# Edits to a minibinder against a Curtobacterium CdiI protein

The target was the CdiI immunity protein domain-containing protein from Curtobacterium.

Target sequence: MPDDVSPVDLVDLESLTKQYPHSWTLMGAYCTVDWRDEYETAERLYDDAFGRMNRGELEEIDAELGGIAAEYPTDDAIERLLDTIGTGLDPSLDTGRTPVQWLGDLRRHVRGLIDARDA

Starting binder sequence: SLSVDGRIARVEAMKQATIEFLAGVEAEIEEDQRYVDEYEDKRARGEASEEDEEYLRYYIRLRSLYEGLAEGLQQWIAAFEDFLARFYEERAQ

Modelled complex:
């Protein structure tokens, strides 16, 4: 199992776990291959994953997503990142959006949750 | 559309698989640490070549990368435990 992980994949994984832990956990633990058995849409999954988080935690996630968008600015880069995590979520098949558009949509969703915490 | 008992069983299986993967990652860390210790000892005896120093840097980096992965897998296990706690509470109601 560790022998199947490439050195390039390990560098990306280290970056994710240290810099983007909330995004790493969302994509790896919440978005498993079986997530569609529990959630009709990805947005319902996000609502459950983030539902108990306070404003400060949501702001950390927004910052992470901004950092990911800056580090992975293209469809191909985001696709490689998601493949490296092994996520069960496929932006095109599950949301109808390109990977870049999907990341923006996710970030807007988080911002909506932040705004809801003020109401 | 699983029952709460079905959801618990699924999450317990995912948690166990992650624990098993983590154990393999921890074994890799231990092996890398053994190499680091061997090369550091060689350096301490004044016997390390430039090539030995390159191997030492390589194993230090490799250990660090696997340590990062282990931390990430522990984060997933914690998330699974949170899911289970929520589902156990739901079942008790």
């Amino acid at each position: 199992m560790p022998d199947d992980v490439s050195p390039v994949d390990l560098v990306d994984l280290e970056s994710l776990t240290k810099q983007y832990p909330h995004s790493w956990t969302l994509m790896g633990a919440y978005c498993t291959v079986d997530w569609r058995d529990e959630y009709e849409t990805a947005e319902r999954l996000y609502d459950d994953a983030f539902g108990r988080m306070n404003r400060g935690e949501l702001e950390e996630i927004d910052a992470e997503l901004g950092g990911i968008a800056a580090e992975y600015p293209t469809d191909d880069a985001i696709e490689r990142l998601l493949d490296t995590i092994g996520t069960g979520l496929d932006p095109s098949l599950d949301t109808g959006r390109t990977p870049v558009q999907w990341l923006g949509d996710l970030r807007r969703h988080v911002r909506g949750l932040i705004d809801a915490r003020d109401a | 559309s699983l029952s709460v008992d079905g959801r618990i069983a699924r999450v317990e299986a995912m948690k166990q698989a992650t624990i098993e993967f983590l154990a393999g990652v921890e074994a890799e860390i231990e092996e890398d640490q053994r190499y680091v210790d061997e090369y550091e000892d060689k350096r301490a005896r004044g016997e390390a070549s430039e090539e030995d120093e390159e191997y030492l840097r390589y194993y230090i980096r490799l250990r660090s990368l696997y340590e990062g992965l282990a931390e990430g897998l522990q984060q997933w296990i914690a998330a699974f435990e949170d899911f289970l706690a929520r589902f156990y509470e739901e079942r008790a109601q």

All structures and binding outcomes below were computed predictions, not experimental measurements.

## p.Phe83Leu

The first candidate replaced binder Phe83, which lay in helix 2 against target Tyr30. Checked in silico, it looked like a large downgrade from the starting design, which remained the incumbent. No reliable binding arrangement emerged, perhaps because branched leucine fitted poorly against the tyrosine.

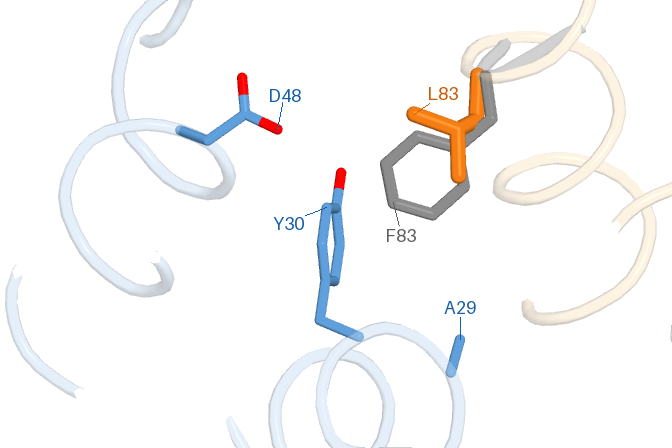
Binder p.Phe83Leu overlaid on the earlier pose near target Ala29, Tyr30 and Asp48, with the old side chain gray, the new orange and target residues blue. Throughout, dashed lines are the polar contacts of just the one model drawn; the text counts only contacts that most of the models share.

## p.Leu65Asn and p.Gly72Asn

In binder helix 2, Leu65 touched target Leu10, Val11 and Glu14, while the Gly72 backbone hydrogen-bonded to target Trp24. The predicted verdict on two asparagines was greatly reduced binding. The candidate could not be placed confidently. Lost hydrophobic contact, crowding at position 72, or both may have been responsible.

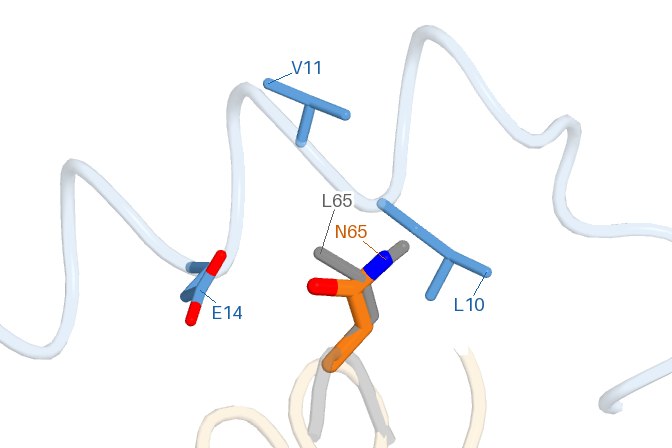
Binder p.Leu65Asn overlaid on the earlier pose near target Leu10, Val11 and Glu14.

## p.Glu71Asp and p.Phe80Asp

Binder Glu71 grazed target Lys18, and Phe80, also in helix 2, rested on target Ala29. Predicted affinity after both became aspartate stood far below the incumbent's. Docking was uncertain. Putting a charge against a nonpolar surface was a plausible cause, although neither edit was isolated.

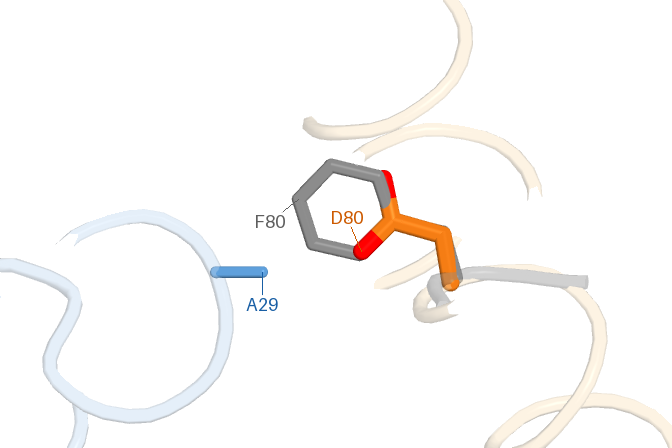
Binder p.Phe80Asp overlaid on the earlier pose near target Ala29.

## p.Arg7Lys and p.Gly72Thr

Arg7 in binder helix 1 leaned on target Glu38, and binder Gly72 made its backbone bond to target Trp24. The paired edits were flagged in modelling as probably much looser than the incumbent. No dependable complex emerged. Threonine may have crowded the tryptophan, but lysine's shorter reach could also have mattered.

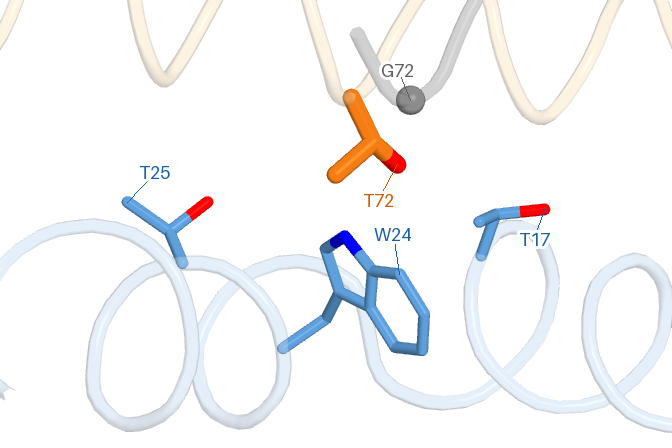
Binder p.Gly72Thr near target Thr17, Trp24 and Thr25.

## p.Gln75Glu

Gln75 in binder helix 2 lightly brushed target Thr17, Pro21, Trp24 and Thr25. Glutamate, compared with the incumbent, was predicted to reduce affinity sharply. Its contacts could not be assigned. Since the side chains are similar in shape, the added charge was the likely problem.

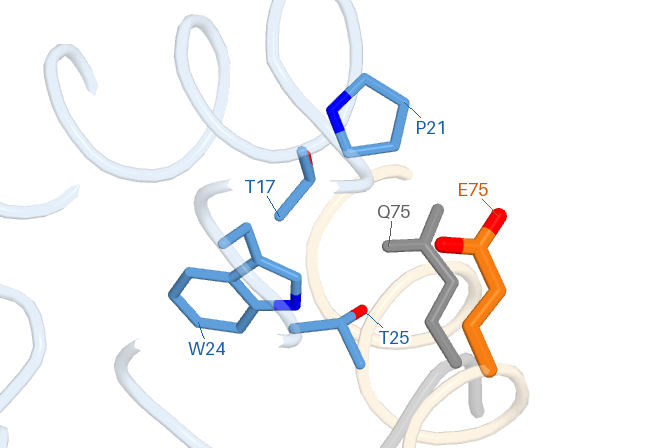
Binder p.Gln75Glu overlaid on the earlier pose near target Thr17, Pro21, Trp24 and Thr25.

## p.Arg61His

Arg61 in binder helix 2 formed a salt bridge with target Glu14. With histidine engineered in, the target was expected to find the binder a much looser partner. Placement was unreliable; shorter, mostly neutral histidine probably could not maintain the bridge.

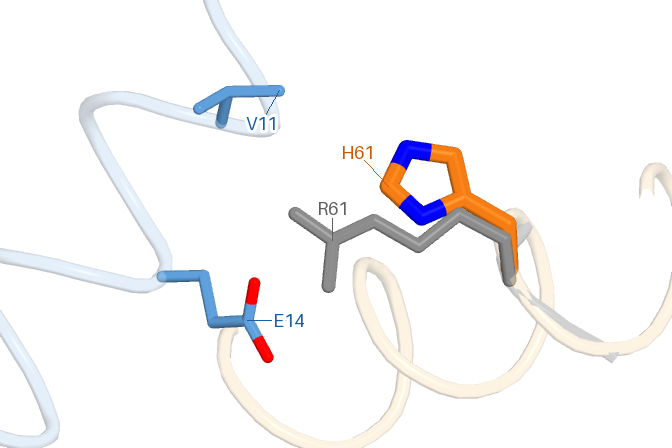
Binder p.Arg61His overlaid on the earlier pose near target Val11 and Glu14.

## p.Gly72Tyr and p.Phe83Leu

This candidate altered binder Gly72, bonded to target Trp24, and binder Phe83, beside target Tyr30. In silico, it looked like a severe downgrade. The binding geometry was unresolved. Tyrosine may have been too bulky, but p.Phe83Leu alone had already caused a large loss.

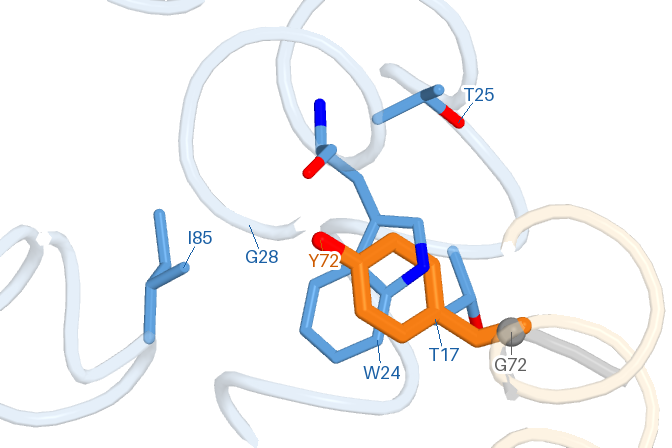
Binder p.Gly72Tyr overlaid on the earlier pose near target Thr17, Trp24, Thr25, Gly28 and Ile85.

## p.Arg7Glu

This edit reversed the charge of binder Arg7, which contacted target Glu38. The computed verdict was greatly reduced binding. No convincing arrangement was found, plausibly because target Asp37 and Glu38 repelled the new carboxylate.

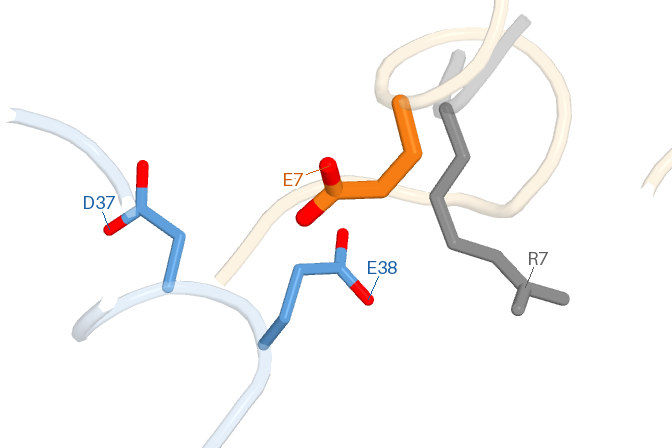
Binder p.Arg7Glu overlaid on the earlier pose near target Asp37 and Glu38.

## p.Glu30Ala

Glu30 in binder helix 1 had no persistent target contact. Predicted affinity after its replacement with alanine stood about level with that of the incumbent, which was retained. Alanine likewise found no partner. Packing of binder Arg10 against target Asp37 and binder Phe21 against target Met1 lapsed without evident cost.

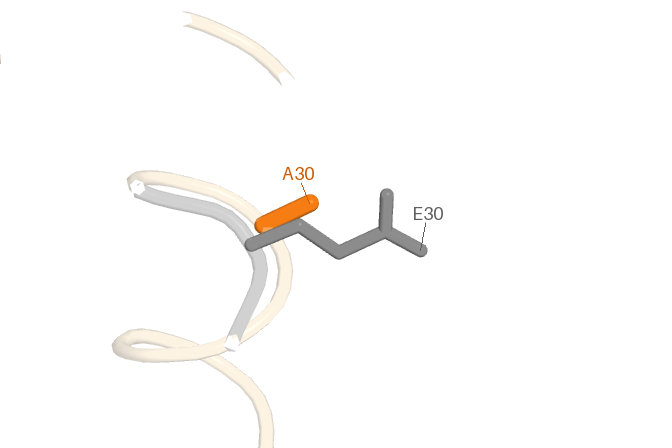
Binder p.Glu30Ala, with no target residue close enough to draw.

## p.Arg10His

Arg10 in binder helix 1 lay against target Asp34 and Asp37, hydrogen-bonding to the former's backbone and salt-bridging the latter. Modelling flagged the histidine candidate as probably far looser than the incumbent. It had no well-defined docking position, suggesting that this acidic patch needed arginine's reach and charge.

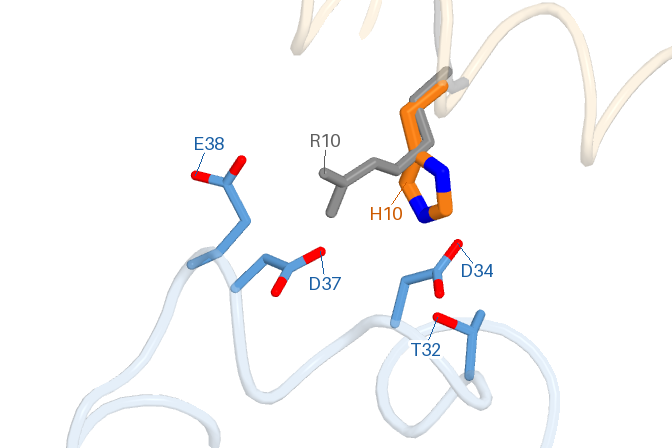
Binder p.Arg10His overlaid on the earlier pose near target Thr32, Asp34, Asp37 and Glu38.

## p.Met14His

Met14 in binder helix 1 rested against target Thr32. Histidine was predicted to enhance affinity greatly, and this candidate became the incumbent.

His14 kept that contact and added a hydrogen bond to target Asp34. Binder Arg10 exchanged its packing and salt bridge with target Asp37 for a bridge to target Glu38 and a hydrogen bond to target Thr32, while binder Leu2 settled against target Asp37. A polar ring probably suited this loop better than methionine, and the neighboring rearrangement may have contributed.

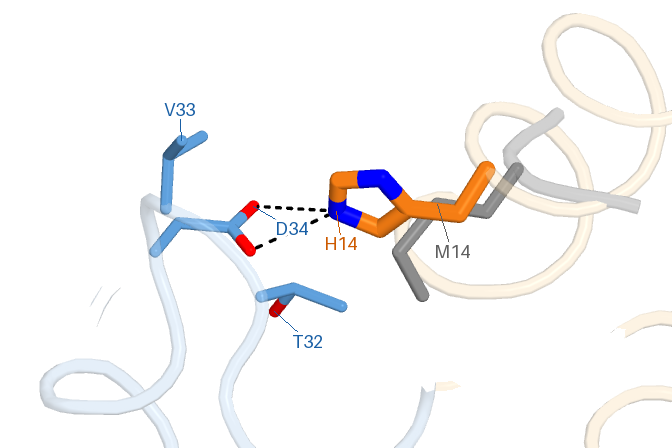
Binder p.Met14His near target Thr32, Val33 and Asp34.

## p.Ser1Leu

Ser1, in the binder's N-terminal loop, only skimmed target Asp37. With leucine installed, the target was expected to find the binder a tighter partner, so the edit was carried forward alongside p.Met14His. Leu1 made the same marginal contact, leaving the gain unexplained.

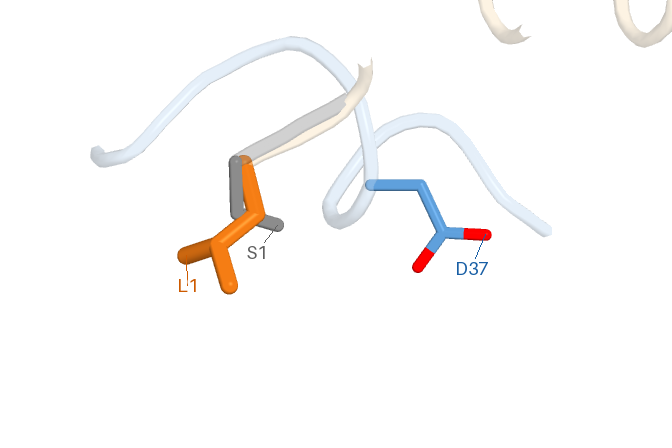
Binder p.Ser1Leu near target Asp37.

## p.Phe21Trp

Phe21 in binder helix 1 touched target Met1 and Pro2. Checked in silico, tryptophan looked like a wash and was not adopted. Trp21 held no stable contact. Binder Trp76 gained contact with target Thr25, while binder Leu65 lost target Val11. Packing against the target's N-terminus apparently contributed little.

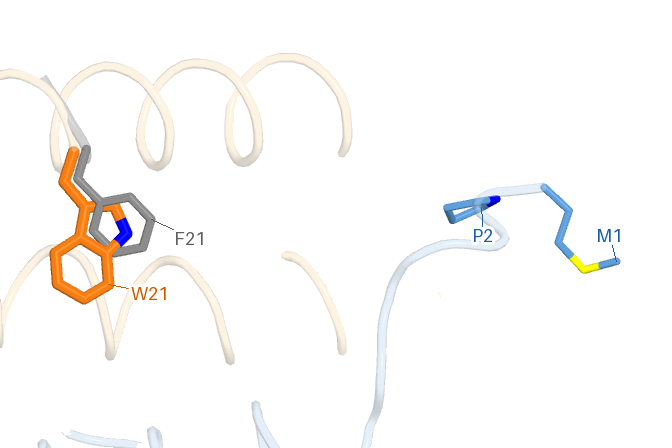
Binder p.Phe21Trp near target Met1 and Pro2.

## p.Gly68Ala and p.Phe83Met

In binder helix 2, the Gly68 backbone hydrogen-bonded to target Thr17, and Phe83 met target Tyr30. The predicted verdict on the pair was improved binding, and both edits entered the incumbent.

Ala68 kept the bond and added contact with target Glu14, while Met83 reached both Ala29 and Tyr30 of the target. Binder Arg10 also gained packing against target Glu38. Alanine may have steadied the helix, and flexible, unbranched methionine may have fitted where leucine had not, but neither could be credited separately.

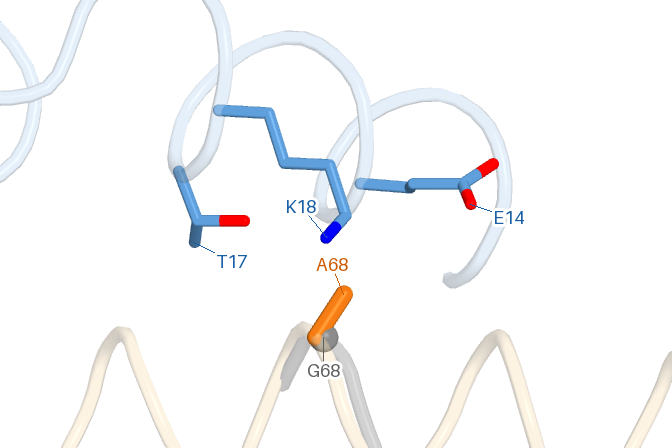
Binder p.Gly68Ala near target Glu14, Thr17 and Lys18.

## p.Leu2His and p.Phe21Asn

Binder Leu2 lay against target Asp37, their backbones hydrogen-bonded, and binder Phe21 contacted target Met1 and Pro2. Computed affinity after both edits stood roughly level with the incumbent's, and neither was kept. His2 retained the packing without the bond, Asn21 merely grazed target Met1, and binder Glu71 lost a salt bridge to target Lys18. These contacts seemed dispensable here.

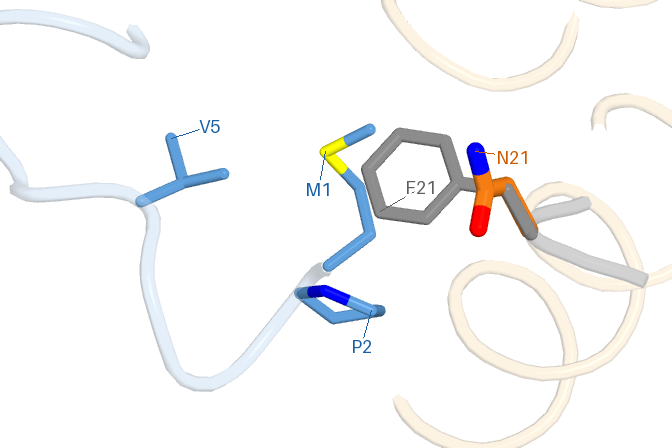
Binder p.Phe21Asn near target Met1, Pro2 and Val5.

## p.Phe21Trp and p.Val25Thr

In binder helix 1, Phe21 touched target Met1 and Pro2, and Val25 shared the proline contact. Modelling flagged the double edit as probably indistinguishable from the incumbent, which stayed. Neither new residue engaged the target consistently, and the salt bridges from binder Arg7 and Glu71 to target Glu38 and Lys18, respectively, disappeared. The target's N-terminal tip again appeared to offer these positions little.

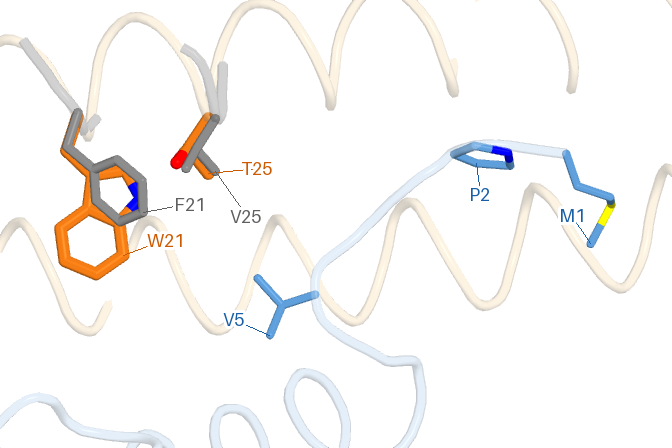
Binder p.Phe21Trp and p.Val25Thr near target Met1, Pro2 and Val5.

## p.Ala68Tyr and p.Trp76Ile

Binder Ala68 touched target Glu14 and bonded to target Thr17. Binder Trp76 covered target Trp24, Thr25, Gly28, Ala29 and Ile85, hydrogen-bonding to the Trp24 backbone. Together, the edits were predicted to reduce affinity relative to the incumbent and were dropped.

Tyr68 met target Glu14 and Lys18, and Ile76 kept only target Trp24, Gly28 and Ala29; both hydrogen bonds vanished. Binder Arg7 and Glu71 lost their salt bridges, binder Gln75 replaced Leu69 in packing against target Trp24, and binder Arg86 gained a hydrogen bond to target Tyr30. Losing the broad indole, adding bulk at position 68, or both could explain the decline.

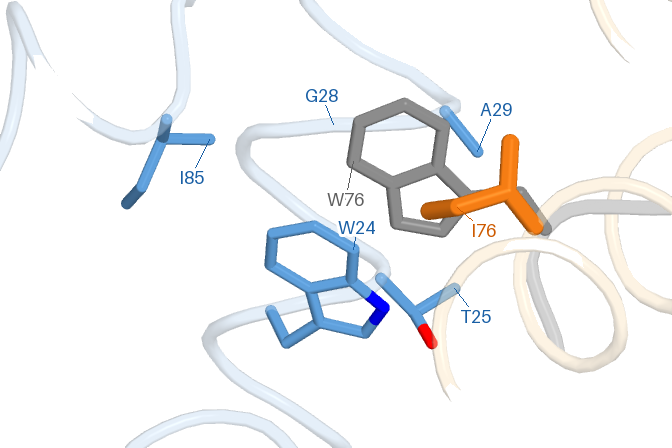
Binder p.Trp76Ile near target Trp24, Thr25, Gly28, Ala29 and Ile85.

## p.Phe21Met and p.Asp82Asn

Binder Phe21 rested on target Met1 and Pro2, while Asp82 in binder helix 2 salt-bridged target Arg52. With both edits engineered in, the target was expected to find an essentially unchanged partner, and the incumbent stood. Met21 kept only target Met1, Asn82 had no lasting contact, and binder Arg7 lost its bridge to target Glu38. Competition from water may have made these bridges worth little.

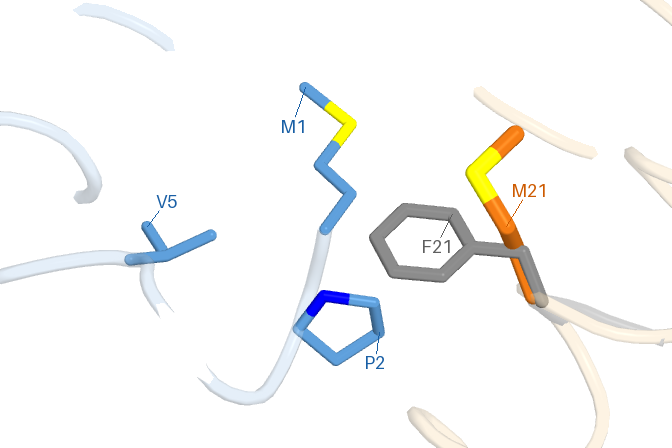
Binder p.Phe21Met near target Met1, Pro2 and Val5.

## The design carrying p.Ser1Leu, p.Met14His, p.Gly68Ala and p.Phe83Met

The best design overall combined these four edits. It was predicted to bind far better than the starting design, with a confidently modelled interface.

Final binder sequence: LLSVDGRIARVEAHKQATIEFLAGVEAEIEEDQRYVDEYEDKRARGEASEEDEEYLRYYIRLRSLYEALAEGLQQWIAAFEDMLARFYEERAQ

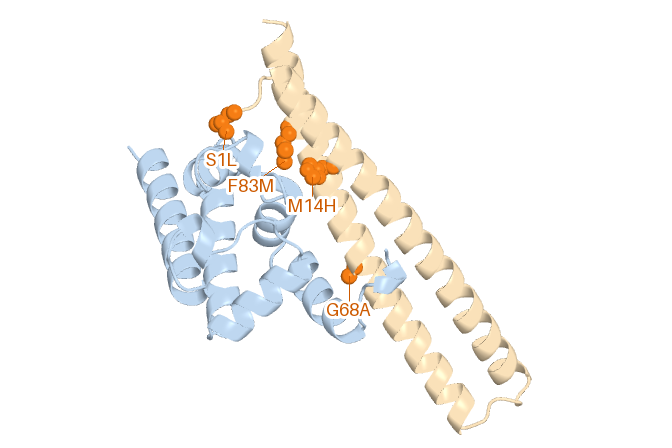
The whole final complex, with the target pale blue, the binder pale orange and side chains differing from the start as orange spheres.

Opposite the target's acidic stretch from Asp34 to Glu38, the predictions favored arginines at binder positions 7 and 10 and a hydrogen-bonding histidine at 14. They also favored binder Leu1, which lay against target Glu38 and Glu40 in the final model.

Along binder helix 2, the favored face was largely nonpolar: Leu65, Tyr66 and Leu69 near target Leu10 and Leu13, small residues at 68 and 72, and Trp76, Phe80 and Met83 across target Trp24 to Thr32. Support for this face came mainly from contacts and paired edits. Binder Arg61 was preferred to histidine, although its salt bridge was absent from the final model.

Binder positions 2, 21, 25, 30 and 82 tolerated the replacements tried. The predictions argued against glutamate at 7 or 75, histidine at 10 and leucine at 83, and, less certainly, against polar residues at 65 or 80, a smaller side chain at 76, bulk at 68 and anything larger than glycine at 72.